# Mutations in a minibinder against a DUF736 domain protein

A tyrosine on a β-strand marked the binding site of the target, a DUF736 domain-containing protein from Hyphomonadaceae. All structures and binding effects described here came from computation, not measurement.

Target sequence: MANALGYVSETKTGFEGALAMMNLSAAIRIEKNADKAEEAQPDYRIFAGETATEIGGGWMRKAKSSGREYVSLTLADPQIGPRRIYANLAPVKGKKGRHVILWNPKD

Starting binder, 81 residues: SRREEFERAVREIARELGWSEATVRRMLTLGVAYMRAKGIRELRRLSDRELAEFARDLGVSERTIRRFHRALKRYLRRKMQ

Predicted complex (target, then binder):
Amino acid sequence: MANALGYVSETKTGFEGALAMMNLSAAIRIEKNADKAEEAQPDYRIFAGETATEIGGGWMRKAKSSGREYVSLTLADPQIGPRRIYANLAPVKGKKGRHVILWNPKD
Amino acid sequence: SRREEFERAVREIARELGWSEATVRRMLTLGVAYMRAKGIRELRRLSDRELAEFARDLGVSERTIRRFHRALKRYLRRKMQ
Repeated sequence: MANALGYVSETKTGFEGALAMMNLSAAIRIEKNADKAEEAQPDYRIFAGETATEIGGGWMRKAKSSGREYVSLTLADPQIGPRRIYANLAPVKGKKGRHVILWNPKD
Repeated sequence: SRREEFERAVREIARELGWSEATVRRMLTLGVAYMRAKGIRELRRLSDRELAEFARDLGVSERTIRRFHRALKRYLRRKMQ
């Protein structure tokens, strides 16, 4: 699998770690959205850097074939660029609670 | 400061490898994050298998990762004086 955008570890309220792309290198927090009231709202809110700039959202999904839950991420911020970036959290081999942020190129 | 040391490492490694500072900053940030995710505290404890995994994660060649790894080790040796 290619094009890791970052690595995160599970926390009580979500995930935390680092995000790095050519134009952005920052600490990242992926926090459970306690105020979610509608299905369209994200399950997680994504914050970057010392100012905690909100750069996207996350949604809990289930894989069709296995029913396994995973978190899908959408990054949408001017510092990232004009296009949205999609990614998934995938498990780090052999390490519980640790995930790689894998770019998910959508057409 | 820690920020100042990080940016100094970025500049020096970029100069050594002939890479942009942006590329080195990305590689260093992801490298630290990878090590934390694997529970590895020392750069020298990264195995060939782990370097290959990191290369796959980033979508770059193993040669590229090994060049970066060596340059970072050289930088850290200089700072231990």

That tyrosine, target Tyr7, lay against binder Leu30, Ala33, Tyr34 and Ala37 in helix 2, and Phe54 and Asp57 in helix 3. Each mutant was made from, and compared with, the best design so far, called the incumbent.

## Arg56→Val

Binder Arg56, in helix 3, grazed target Met1, Ala2 and Asn3. Introducing Arg56→Val gave much looser predicted binding, and the starting design was retained. The mutant had no reliable placement on the target, a loss that such light contacts did not explain.

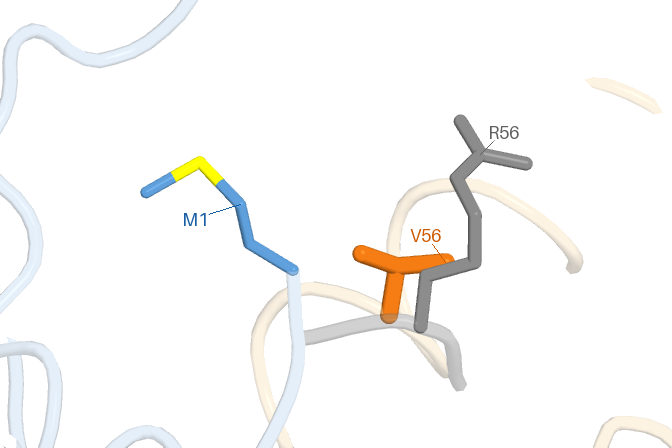
Arg56→Val overlaid on the earlier pose near target Met1, with the old side chain gray, the new one orange and target residues blue. The close-ups each come from a single predicted structure, whose polar contacts are dashed; the discussion ignores those that don't recur across predictions.

## Tyr34→Phe

Binder Tyr34 rested against target Tyr7. Edited by Tyr34→Phe, the binder was predicted to bind about as strongly, and the incumbent stayed. Phenylalanine kept the contact, suggesting that the hydroxyl contributed little.

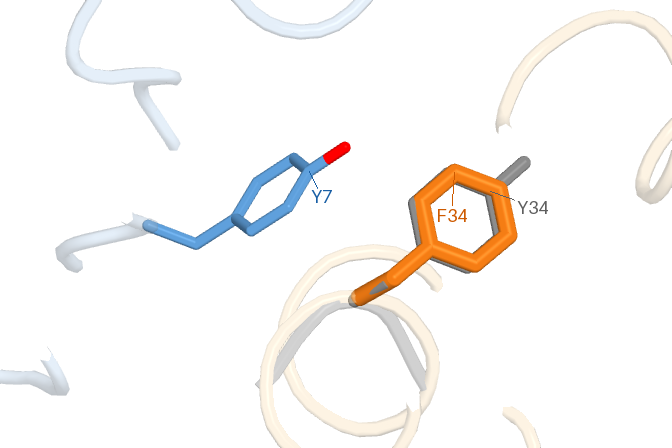
Tyr34→Phe beside target Tyr7.

## Ala22→Arg

Binder Ala22, in helix 2, brushed target Met22. Ala22→Arg was expected to leave affinity essentially intact and was not adopted. Arginine only skimmed target Met22 and Asn23, as would suit a position at the rim.

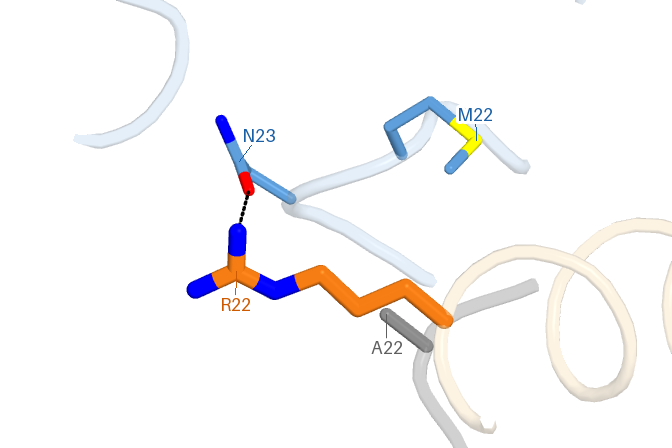
Ala22→Arg with target Met22 and Asn23.

## Leu30→Ala

Binder Leu30 lay across target Gly6, Tyr7 and Ala20. Leu30→Ala, placed in the incumbent, shifted modelled binding very unfavorably and was dropped. No dependable complex emerged. Glycine and alanine offer little bulk, so the binder probably needed leucine to fill the space above them.

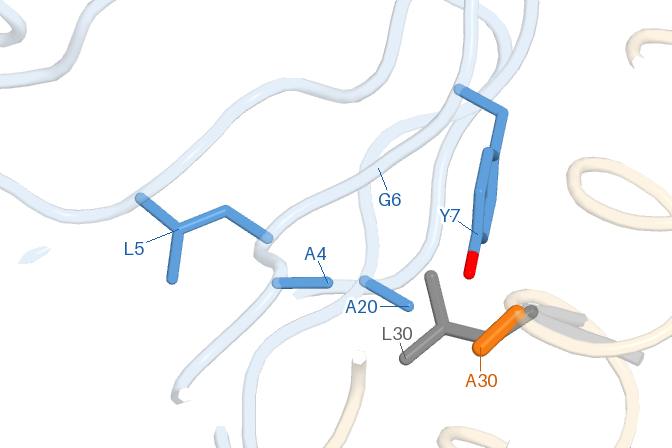
Leu30→Ala overlaid on the earlier pose, with target Gly6, Tyr7 and Ala20.

## Glu53→Asn

Binder Glu53, in helix 3, made glancing contact with target Lys93. Introducing Glu53→Asn lowered predicted affinity, leaving the incumbent in place. The binding mode became uncertain. The shorter, neutral side chain may have been less able to engage the target's lysine-rich loop.

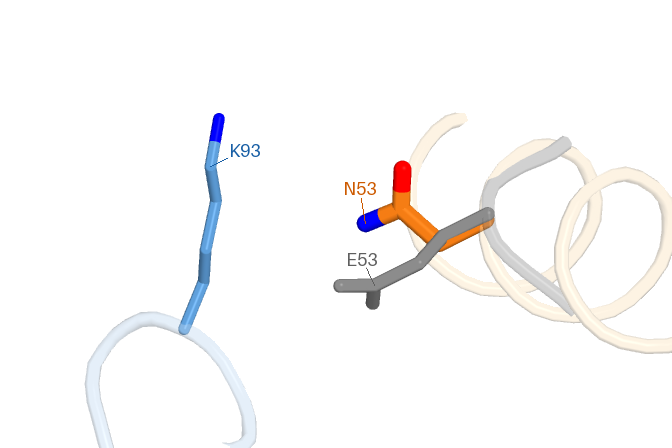
Glu53→Asn near target Lys93.

## Arg26→Ala

Binder Arg26, in helix 2, hydrogen-bonded to the backbone of target Ala4 and leaned on Ala20, Met21 and Met22. Arg26→Ala rendered the modelled binder far less sticky and was discarded. No convincing pose remained, plausibly because alanine lacked both the reach and the hydrogen-bonding tip.

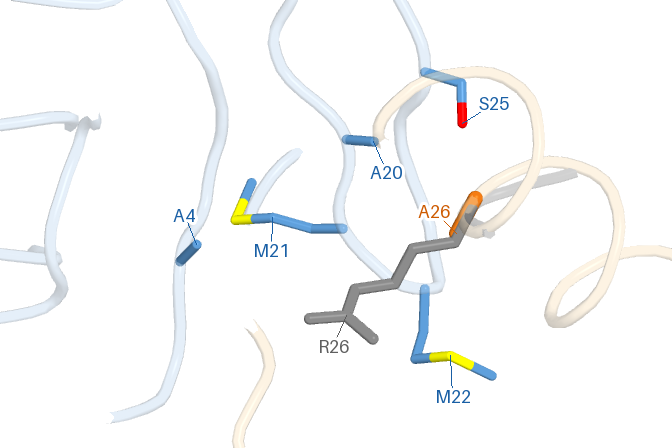
Arg26→Ala overlaid on the earlier pose, with target Ala4, Ala20, Met21 and Met22.

## Asp57→His

Binder Asp57 formed main-chain hydrogen bonds with target Asn3 and Ala4, and both touched and hydrogen-bonded to Tyr7. With Asp57→His, predicted binding tightened, and this mutant became the incumbent.

Histidine gave up the Asn3 bond, kept the other interactions and reached target Val100. Its ring probably suited this partly nonpolar patch better than a carboxylate. Elsewhere, binder Lys38 met target Val92, and binder Glu53 settled against target Lys93, hydrogen-bonding to its backbone. Binder Arg26 drew away from target Ala20 and Met21.

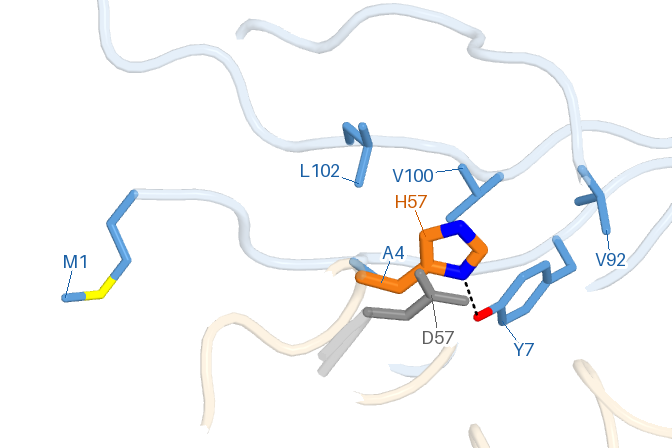
Asp57→His with target Ala4, Tyr7 and Val100.

## Ala37→Trp

Binder Ala37 hydrogen-bonded through its backbone to target Arg98. Carrying Ala37→Trp, the binder was predicted to bind less strongly, so the incumbent stood. The mutant could not be positioned with confidence, perhaps because the indole was too bulky for the available space.

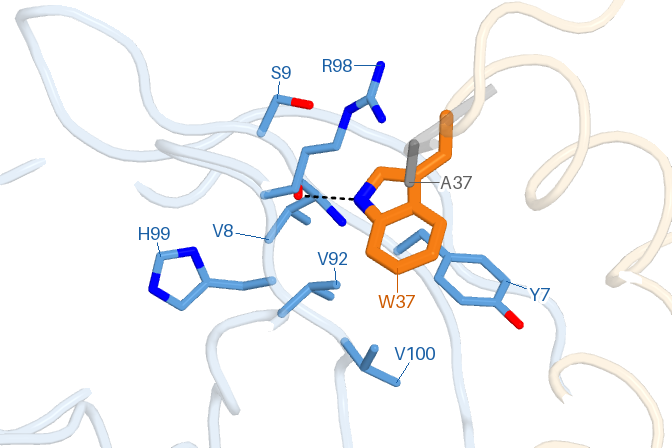
Ala37→Trp with target Tyr7, Val8 and Arg98.

## Arg26→Ile

In the incumbent, binder Arg26 hydrogen-bonded to target Asn3. Arg26→Ile was expected to lower affinity sharply and was rejected. As with alanine, no reliable pose was found, suggesting that nonpolar bulk could not replace a long hydrogen-bond donor.

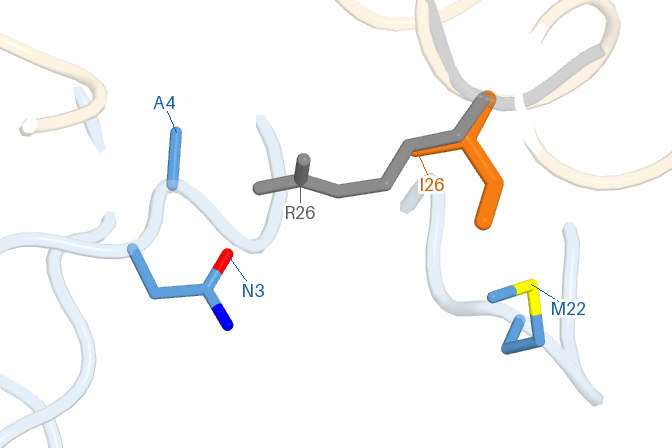
Arg26→Ile overlaid on the earlier pose, with target Asn3, Ala4 and Met22.

## Glu53→Asp

Binder Glu53 now lay against target Lys93 and hydrogen-bonded to its backbone. Placed in the incumbent, Glu53→Asp shifted computed binding steeply downward and was set aside. The complex was poorly defined. Aspartate preserved the charge but was a methylene shorter, pointing to reach as a requirement.

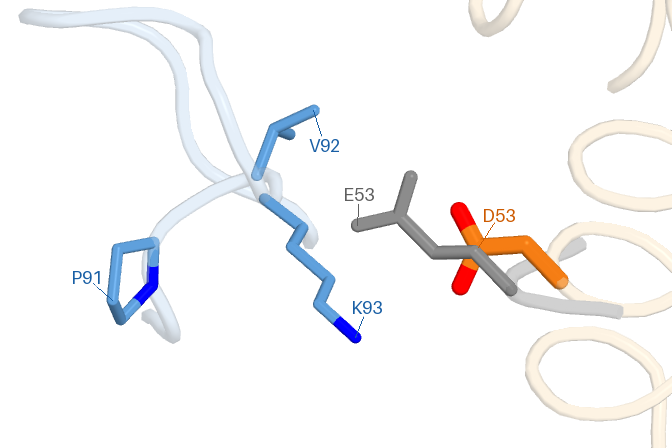
Glu53→Asp with target Pro91, Val92 and Lys93.

## Ala37→Val

Binder Ala37 still engaged target Arg98 through a backbone hydrogen bond. Introducing Ala37→Val greatly raised predicted affinity, and the mutation was carried forward alongside His57. Valine nestled against target Tyr7 and Arg98, while binder Phe54 regained contact with Tyr7. A compact nonpolar branch apparently filled space that alanine left empty and tryptophan overfilled.

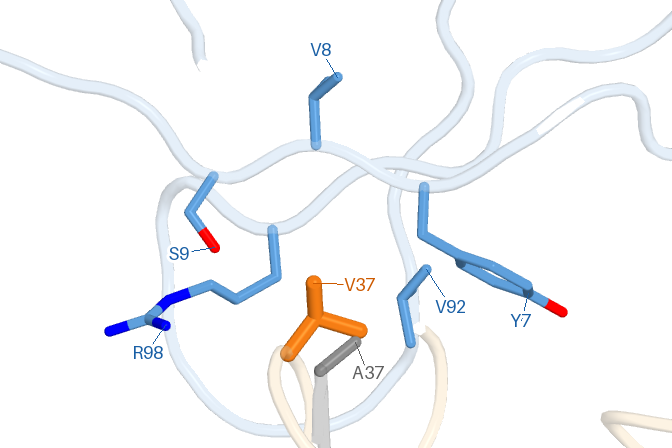
Ala37→Val with target Tyr7, Val8 and Arg98.

## Glu50→Asp

Binder Glu50, in helix 3, had no persistent contact with the target. Glu50→Asp made the modelled binder stickier and joined His57 and Val37 in the incumbent. Aspartate made no lasting contact either, although binder Val37 now reached target Val8. Any benefit was presumably indirect, and the contacts did not reveal its mechanism.

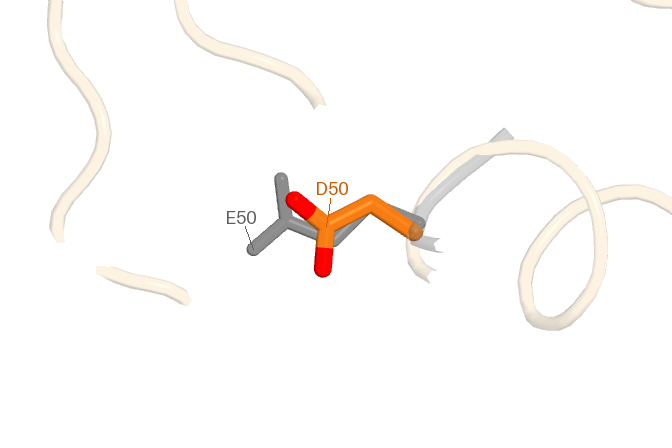
Glu50→Asp, with no target residue close enough to be drawn.

## Lys38→Glu

Binder Lys38, in helix 2, hydrogen-bonded to the backbone of target Lys93. On introducing Lys38→Glu, predicted binding became much looser, and the incumbent was kept.

Glutamate formed salt bridges with target Lys95 and Arg98, binder Asp50 also paired with Lys95, and binder Arg56 no longer sat near the like-charged target Lys93. However, the Lys38 hydrogen bond was gone, and binder Val37 lost its packing on target Arg98. Exposed salt bridges often contribute little in water, and these apparently could not compensate.

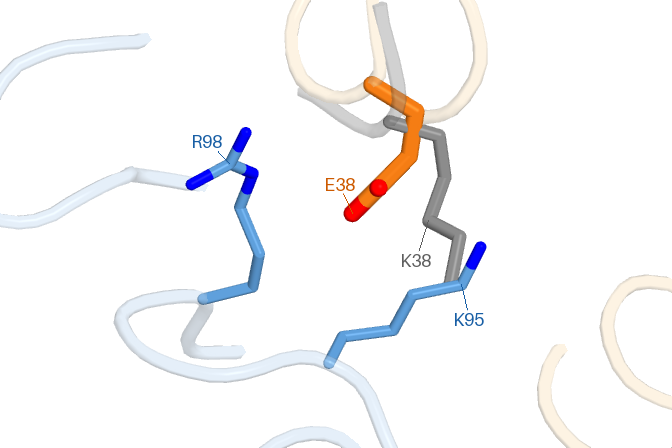
Lys38→Glu with target Lys95 and Arg98, the old binder overlaid on the new pose.

## Val37→Glu

Binder Val37 contacted target Tyr7, Val8 and Arg98, with a backbone hydrogen bond to Arg98. Edited by Val37→Glu, the binder was predicted to bind far less strongly, and valine was retained. No credible pose resulted. Despite the nearby arginine, burying a carboxylate against the tyrosine and valine was probably costly.

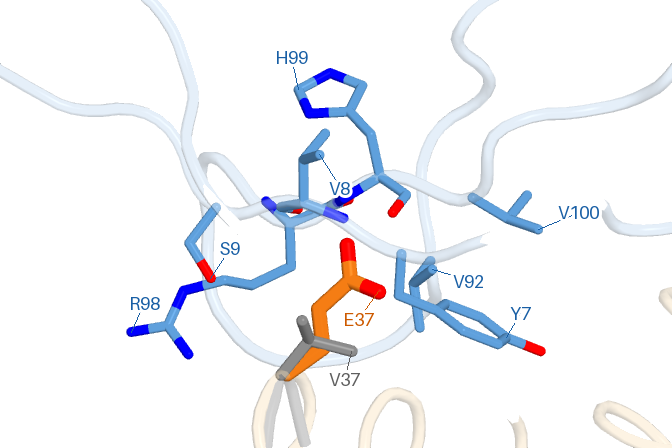
Val37→Glu overlaid on the earlier pose, with target Tyr7, Val8 and Arg98.

## Val37→Thr

Val37→Thr swapped a hydroxyl for one methyl of the binder side chain that touched target Tyr7, Val8 and Arg98. It was expected to lower affinity greatly and was not kept. Threonine preserved the Arg98 interactions and met target Val92, but lost Tyr7 and Val8. Because the two side chains are similar in shape, nonpolar character appeared to matter as well as size.

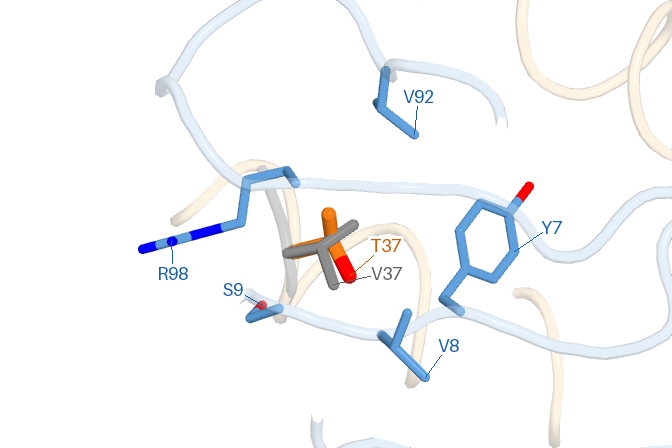
Val37→Thr with target Tyr7, Val8, Val92 and Arg98.

## Glu53→Phe

Binder Glu53 still held its contact and hydrogen bond with target Lys93. Glu53→Phe, placed in the incumbent, shifted predicted binding very unfavorably and was dropped. The mutant had no well-defined pose. A phenyl ring could not reproduce the hydrogen bond and may have crowded the loop.

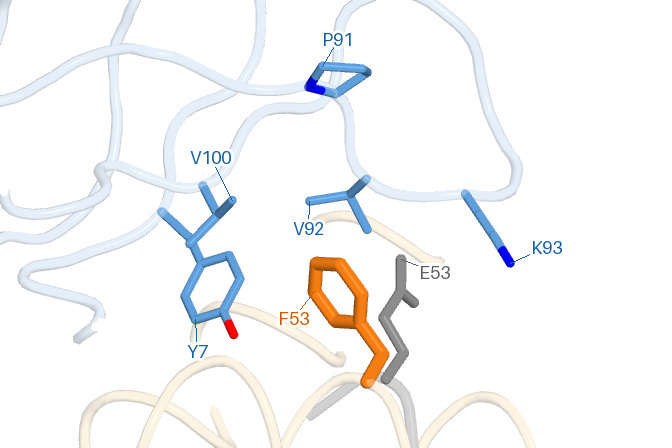
Glu53→Phe overlaid on the earlier pose, with target Val92 and Lys93.

## Glu53→Asp with Val37 and Asp50 present

Binder Glu53, bonded to the backbone of target Lys93, was again shortened, now in the updated incumbent. Introducing Glu53→Asp lowered predicted affinity, and glutamate stayed. Aspartate merely grazed target Val92 and Lys93, without the hydrogen bond, again suggesting insufficient reach. Binder Lys38 gained a backbone hydrogen bond to target Lys95, while binder Val37 lost target Val8.

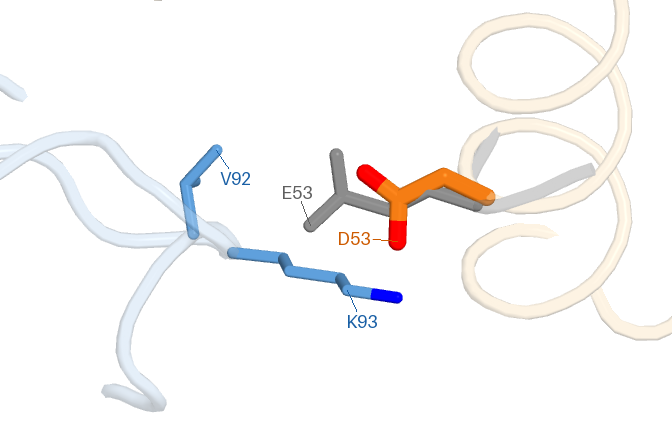
Glu53→Asp with target Val92 and Lys93.

## The resulting design

The best design carried Ala37→Val/Glu50→Asp/Asp57→His. It was predicted to bind far better than the starting binder, with a confidently modelled interface.

Final sequence: SRREEFERAVREIARELGWSEATVRRMLTLGVAYMRVKGIRELRRLSDRDLAEFARHLGVSERTIRRFHRALKRYLRRKMQ

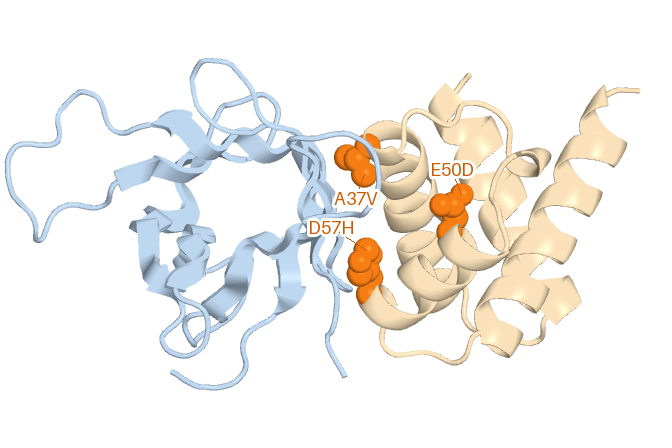
The final complex, with the target pale blue, the binder pale orange and side chains that differ from the start as orange spheres.

## What the target favored

The predictions favored close packing around target Tyr7. In the binder, that meant leucine-sized bulk at position 30, a compact nonpolar valine at 37, and histidine at 57, where it hydrogen-bonded to target Tyr7 and reached Val100. Either tyrosine or phenylalanine served at 34. Binder Thr29, Ala33 and Phe54 completed the packing but were not varied.

At the edges, the predictions favored long polar side chains that could bond to the target's backbone: binder Arg26 toward target Ala4, and binder Lys38 and Glu53 toward target Lys93. They also preferred Asp50 and Arg56 in the binder for unclear reasons, while position 22 tolerated arginine.

The changes to avoid, by these models, were truncating Leu30, replacing Arg26 with a nonpolar residue, making position 37 polar or very bulky, and shortening Glu53 or making it aromatic. Reversing the charge of Lys38 was also disfavored, even though it created salt bridges with the target.